An aspartate on a loop between helices sits in the middle of this site on a bacterial C_GCAxxG_C_C family protein. The starting nanobody meets its negative charge with an arginine and a lysine.

Target sequence: MSRVSQAVELFQQDCACSQAILATYGETLGLDRNRALRLATGFAGGMRMGETCGAVTGALMVLGLRHGGDHSGTRRGRDAVYAAVQQFTSRFQQRNGSVICKDLLGCDISTPEGMQTARQQNLFKTKCTRMVQDAAEILEDMAPGLPPRHD

Starting nanobody: QVKLEESGGGSVQAGGSLRLSCAASGHLFNVLGMGWFRQVPGKEREGVARIGRWMGITWYADSVRDRFTISQDNAKNTVYLQMNSLKLEDTAIYYCTLKELKPSRDIEFEYVWGQGTQVTVSS

All structures and effects on binding here are computed, not measured. Residues are numbered sequentially along each chain, without an antibody numbering scheme, and edits are always to the binder.

## Candidate 1

What does W54V in CDR2 do?

Prediction: Binding is stronger. Tryptophan lies against target Q19 and T41, while valine keeps only T41, so a compact side chain may simply fit more easily. W54V enters the working design.

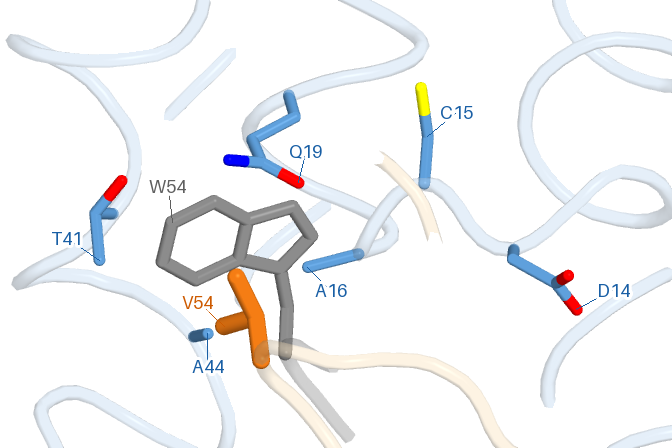
W54V near target Q19 and T41, with the old side chain gray, the new one orange and target residues blue. Dashes in these pictures mark polar contacts in a single prediction; the text follows the consensus of the predictions, so the two can differ.

## Candidate 2

How does Y111R in CDR3 fare?

Prediction: Binding is about the same. Arginine gives up tyrosine's faint contact with target Q13. Binder K99 also loses its salt bridge to target D14, yet no net cost appears. The edit is set aside.

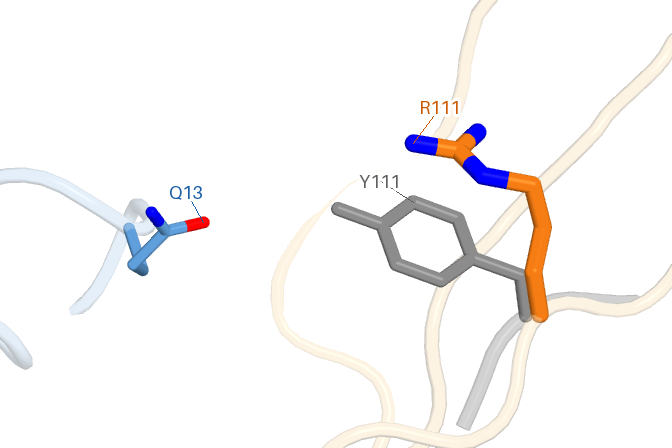
Y111R beside target Q13.

## Candidate 3

What follows from F109L in CDR3?

Prediction: Binding changes little. Leucine loses target L10 but still rests on target Q13, suggesting that the aromatic ring is dispensable. The working design keeps F109.

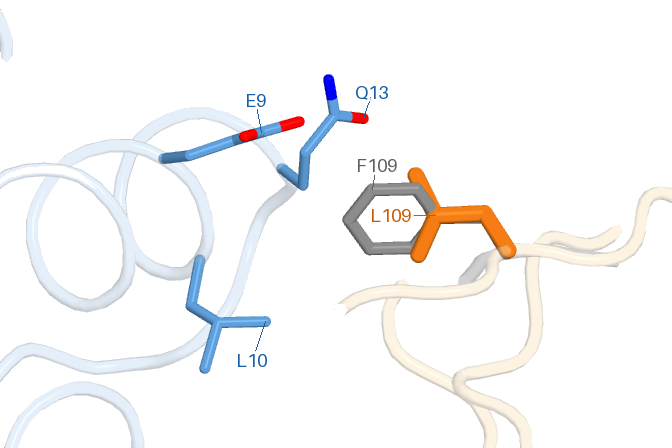
F109L with target E9, L10 and Q13.

## Candidate 4

What happens with G33Y in CDR1?

Prediction: Binding is much weaker. Glycine just grazes target D14, and tyrosine probably cannot fit in that space, though the variant has no reliable pose to confirm this. The edit is dropped.

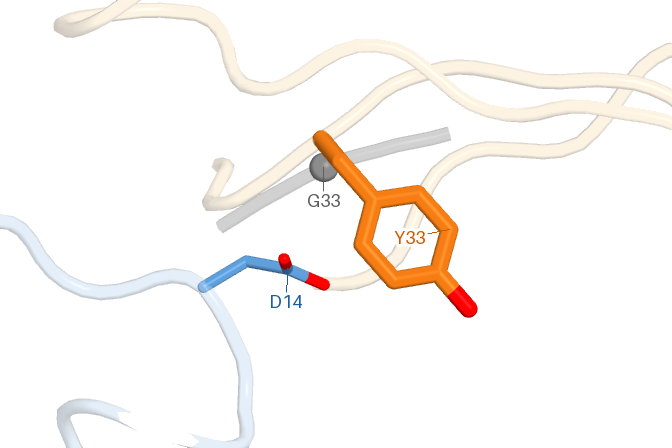
G33Y beside target D14.

## Candidate 5

And G33S, at the same position?

Prediction: Binding is stronger. Where glycine hardly reaches target D14, serine touches it and forms a hydrogen bond. Its small hydroxyl group seems well suited to an aspartate in tight quarters. Binder F29 and V54 also gain contacts with target R38 and R48, respectively. G33S is carried forward.

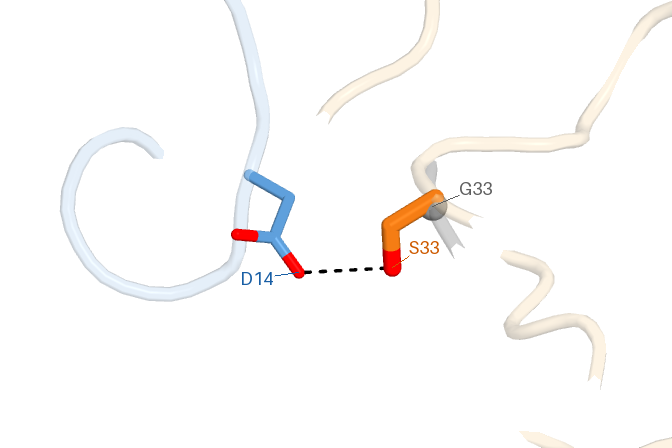
G33S beside target D14.

## Candidate 6

What comes of pairing N30T in CDR1 with E108S in CDR3?

Prediction: Binding stays level. Threonine remains against target N34 but lacks asparagine's hydrogen bond to it. Position 108 has no lasting target contact either way. Neither edit is kept.

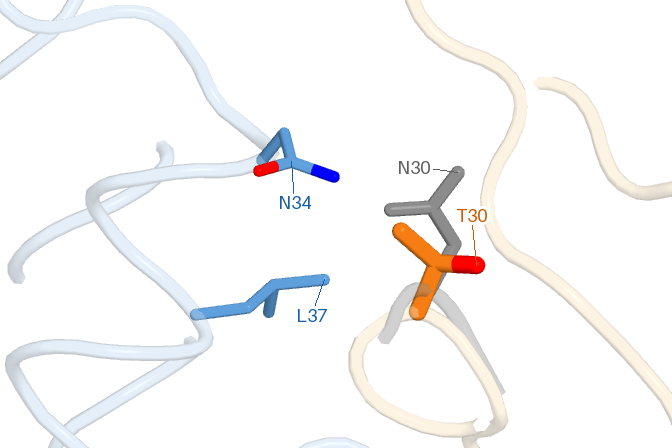
N30T near target N34 and L37.

## Candidate 7

What if E108S comes with E110Y, also in CDR3?

Prediction: This candidate is expected to bind better. Neither position holds a target contact before or after, so direct contacts do not explain the gain. Removing two negative charges might help the binder's basic residues engage: R50 gains a hydrogen bond to the backbone of target Q12, and K99 settles against target D14. Both edits join the working design.

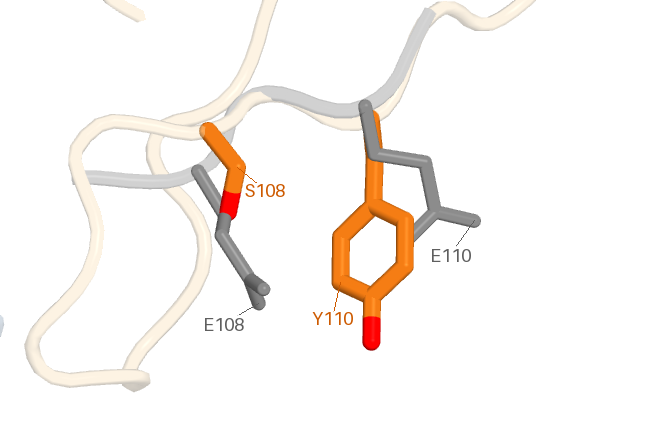
E108S and E110Y, with no target residue close enough to draw.

## Candidate 8

How do E100R and Y111R in CDR3 act together?

Prediction: Binding is essentially unchanged. Neither position engages the target steadily, with or without arginine. The R50 and K99 contacts just gained disappear, which argues against their alone explaining candidate 7. The pair is left out.

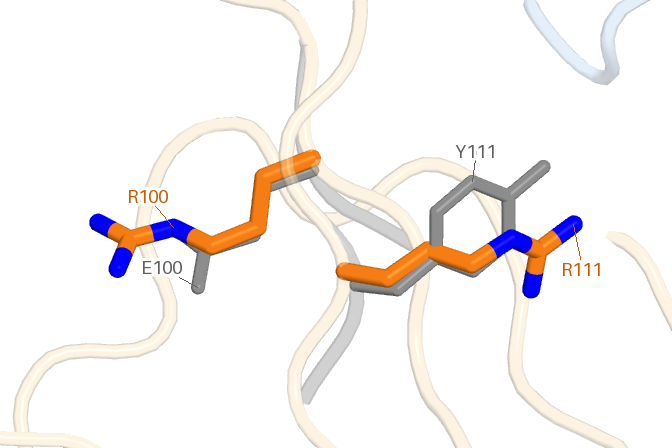
E100R and Y111R, with no target residue in drawing range.

## Candidate 9

What about N30T with Y111R?

Prediction: Binding is weaker. Position 30 loses its hydrogen bond to target N34, while position 111 stays out of contact. Binder R50 and K99 lose hydrogen bonds to the backbone of target Q12 and Q13, possibly loosening the polar centre. Both edits are discarded.

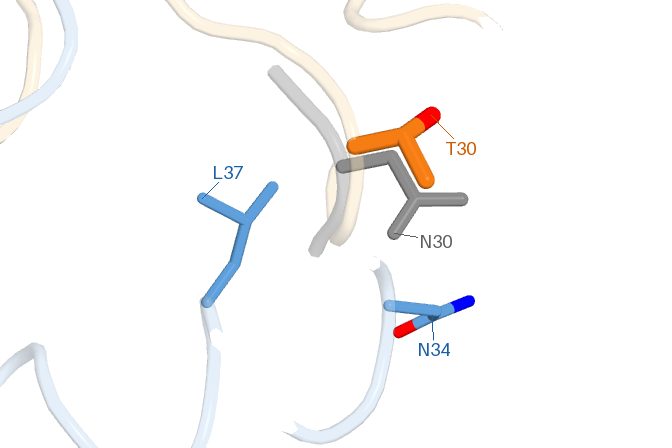
N30T with target N34 and L37.

## Candidate 10

How does CDR1 respond to F29S and N30T?

Prediction: Binding is much as before. Serine touches target R38, as phenylalanine does. Threonine trades the hydrogen bond to target N34 for contact with target L37, perhaps an even exchange. The working design stays as it is.

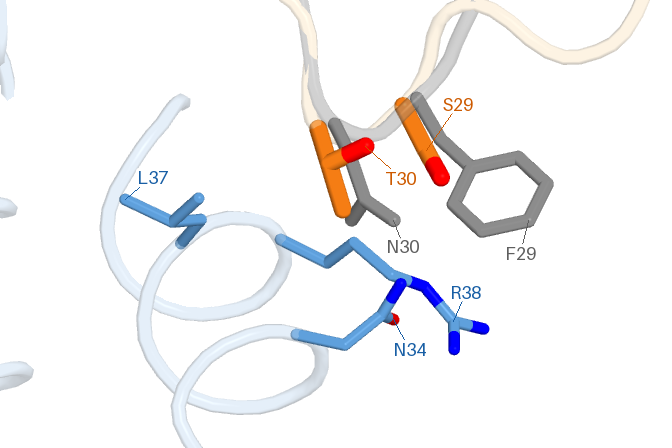
F29S and N30T near target N34, L37 and R38.

## Candidate 11

What do G52Y in CDR2 and S104T in CDR3 bring?

Prediction: The pair is expected to weaken binding sharply. Beforehand, G52 brushes target D14 and the S104 backbone hydrogen-bonds to target R33. The variant cannot be placed with confidence. Crowding by tyrosine is plausible, but neither edit is tested alone, and neither is kept.

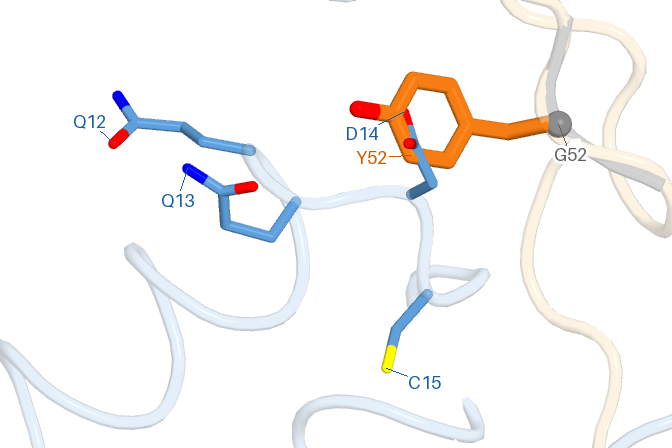
G52Y laid onto the earlier pose, near target Q12, Q13, D14 and C15.

## Candidate 12

What is the effect of V54S in CDR2 with K102E in CDR3?

Prediction: Binding is far weaker. In the working design, V54 nestles against target A16 and T41, and K102 skims target R33. No dependable pose emerges for the variant. Serine may sacrifice useful nonpolar contact, though the charge reversal could also matter. Both are rejected.

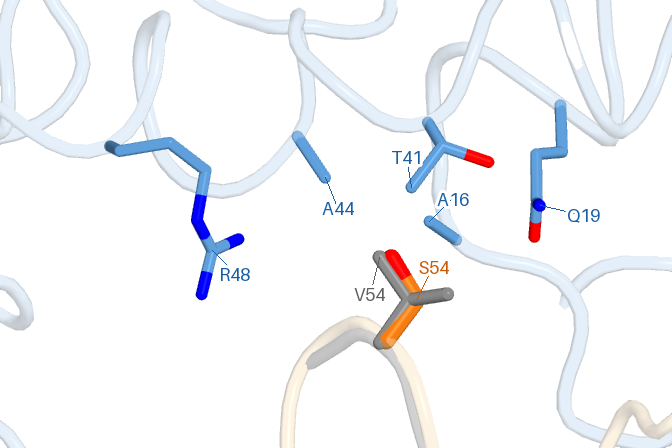
V54S overlaid on the earlier pose, near target A16, T41 and R48.

## Candidate 13

Where do L32N in CDR1 and I57F in CDR2 lead?

Prediction: This candidate is expected to bind much worse. Leucine spans target D14, C15 and L37, whereas the polar asparagine reaches only D14. At position 57, phenylalanine keeps target F124 but loses target F11. Either loss of hydrophobic contact could be responsible, and the pair is dropped.

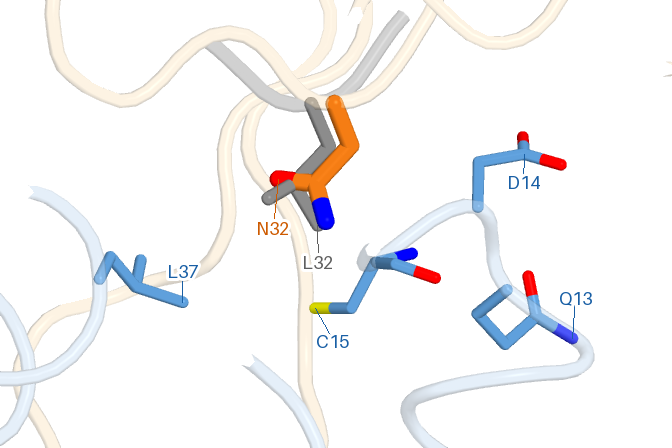
L32N among target Q13, D14, C15 and L37.

## Candidate 14

What does N30T do alone?

Prediction: Binding holds steady. Threonine again forfeits the hydrogen bond to target N34 and adds contact with target L37, so that bond appears optional. The working design retains N30.

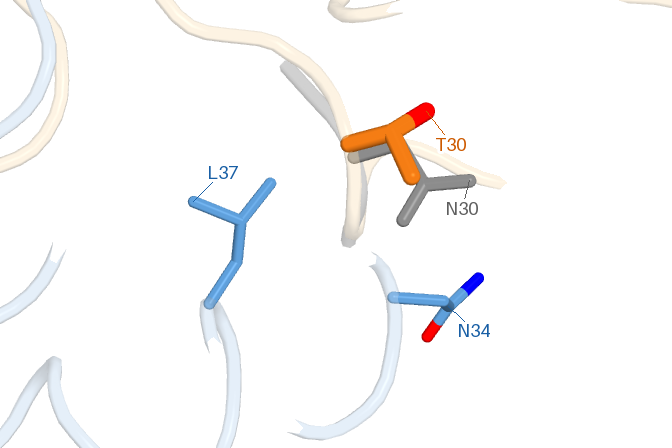
N30T beside target N34 and L37.

## Candidate 15

How do M55R in CDR2 and R105P in CDR3 fare?

Prediction: Binding is greatly weakened. M55 normally sits among target A16, A44, G45 and F124, while R105 leans on target E27 and bonds through its backbone to target R33. The variant's pose is uncertain. A charge in the nonpolar pocket or a proline constraining the loop could each do harm. Neither edit is adopted.

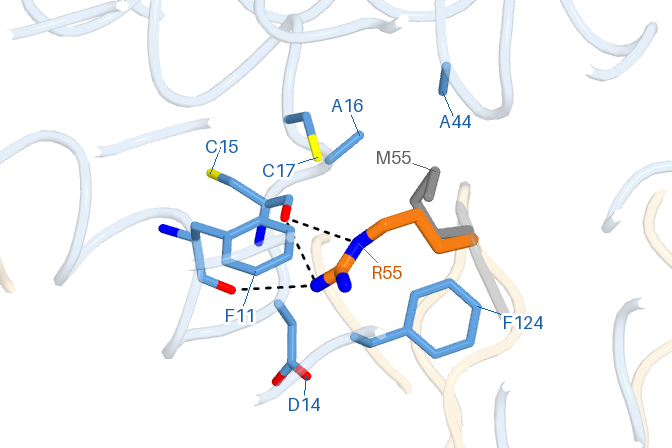
M55R near target F11, A16, A44 and F124.

## Candidate 16

What does Y111R alone do to the current working design?

Prediction: Binding is weaker. Neither side chain contacts the target steadily, but binder R50 and K99 lose their hydrogen bonds to the target backbone. Candidate 2 loses these without penalty, so the effect seems indirect and dependent on the surrounding sequence. Y111 stays.

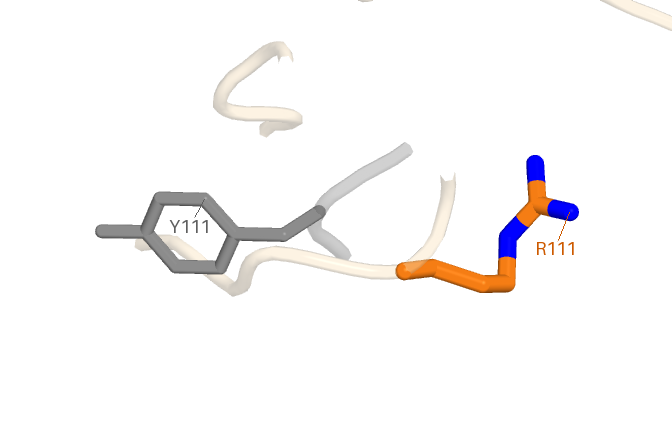
Y111R, with no target residue near enough to show.

## Candidate 17

What results from I107A in CDR3?

Prediction: The edit is expected to weaken binding. Isoleucine covers Q6, E9 and L10 along a target helix. Alanine, apparently too short to replace it, makes only glancing contact with target R33. Binder L101 also loses target L10. I107 is retained.

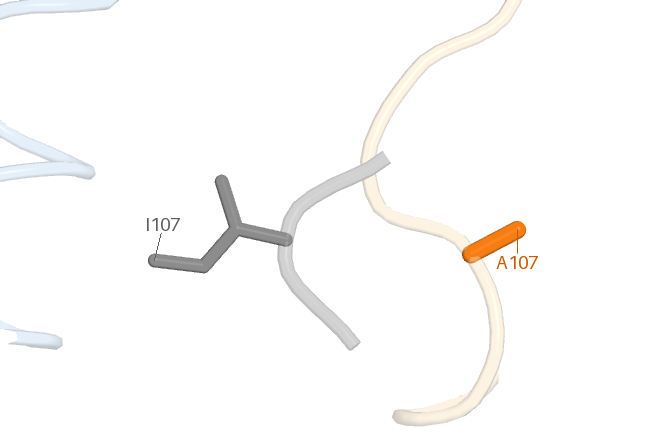
I107A, with the old binder laid onto the new pose and no target residue close enough to draw.

## Candidate 18

How does I57V in CDR2 compare?

Prediction: Binding is comparable. Valine, one carbon shorter, keeps target F124 and loses target F11. That suggests the loss of F11 alone does not explain candidate 13. The edit is not carried forward.

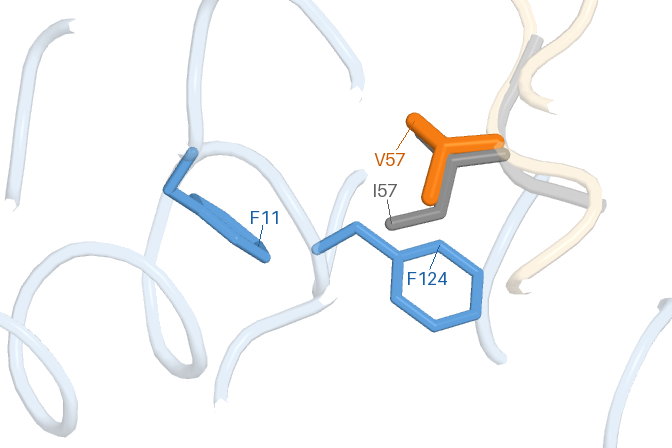
I57V with target F11 and F124.

## What does this target want from a binder?

The best design is candidate 7, which carries G33S, W54V, E108S and E110Y. It is predicted to bind far better than the start, with a confidently modelled interface.

Final sequence: QVKLEESGGGSVQAGGSLRLSCAASGHLFNVLSMGWFRQVPGKEREGVARIGRVMGITWYADSVRDRFTISQDNAKNTVYLQMNSLKLEDTAIYYCTLKELKPSRDISFYYVWGQGTQVTVSS

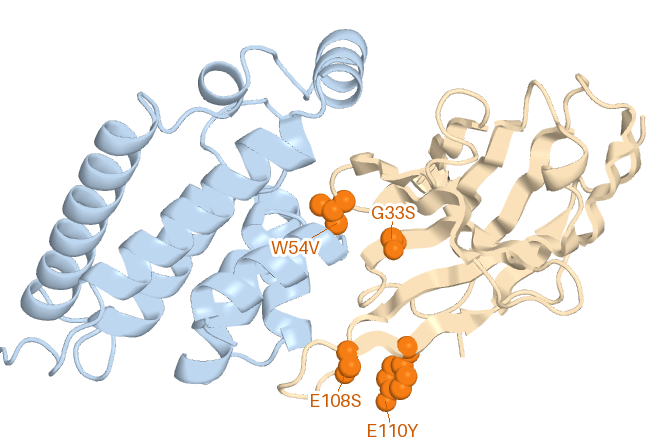
The final complex, with the target pale blue, the binder pale orange and side chains that differ from the start as orange spheres.

The predictions favor a polar cluster around target D14, with salt bridges from binder R50 and K99 and a small hydrogen-bond donor at position 33. Nonpolar side chains surround it. Binder L32 meets target C15 and L37, a compact V54 meets target A16 and T41, and binder M55 and I57 share target F124.

In CDR3, the favored design sets hydrophobic L101 and I107 against target L10 and offers the backbone of residues 104 to 106 to target R33. Serine and tyrosine together are preferred to the glutamates at 108 and 110, despite making no steady contact. Binder positions 29, 30, 57 and 109 tolerate some change.

The predictions argue against bulk at binder position 33, alanine at 107 and, in the final design, arginine at 111. They also strongly disfavor G52Y with S104T, V54S with K102E, L32N with I57F, and M55R with R105P, without showing which edit in each pair is responsible.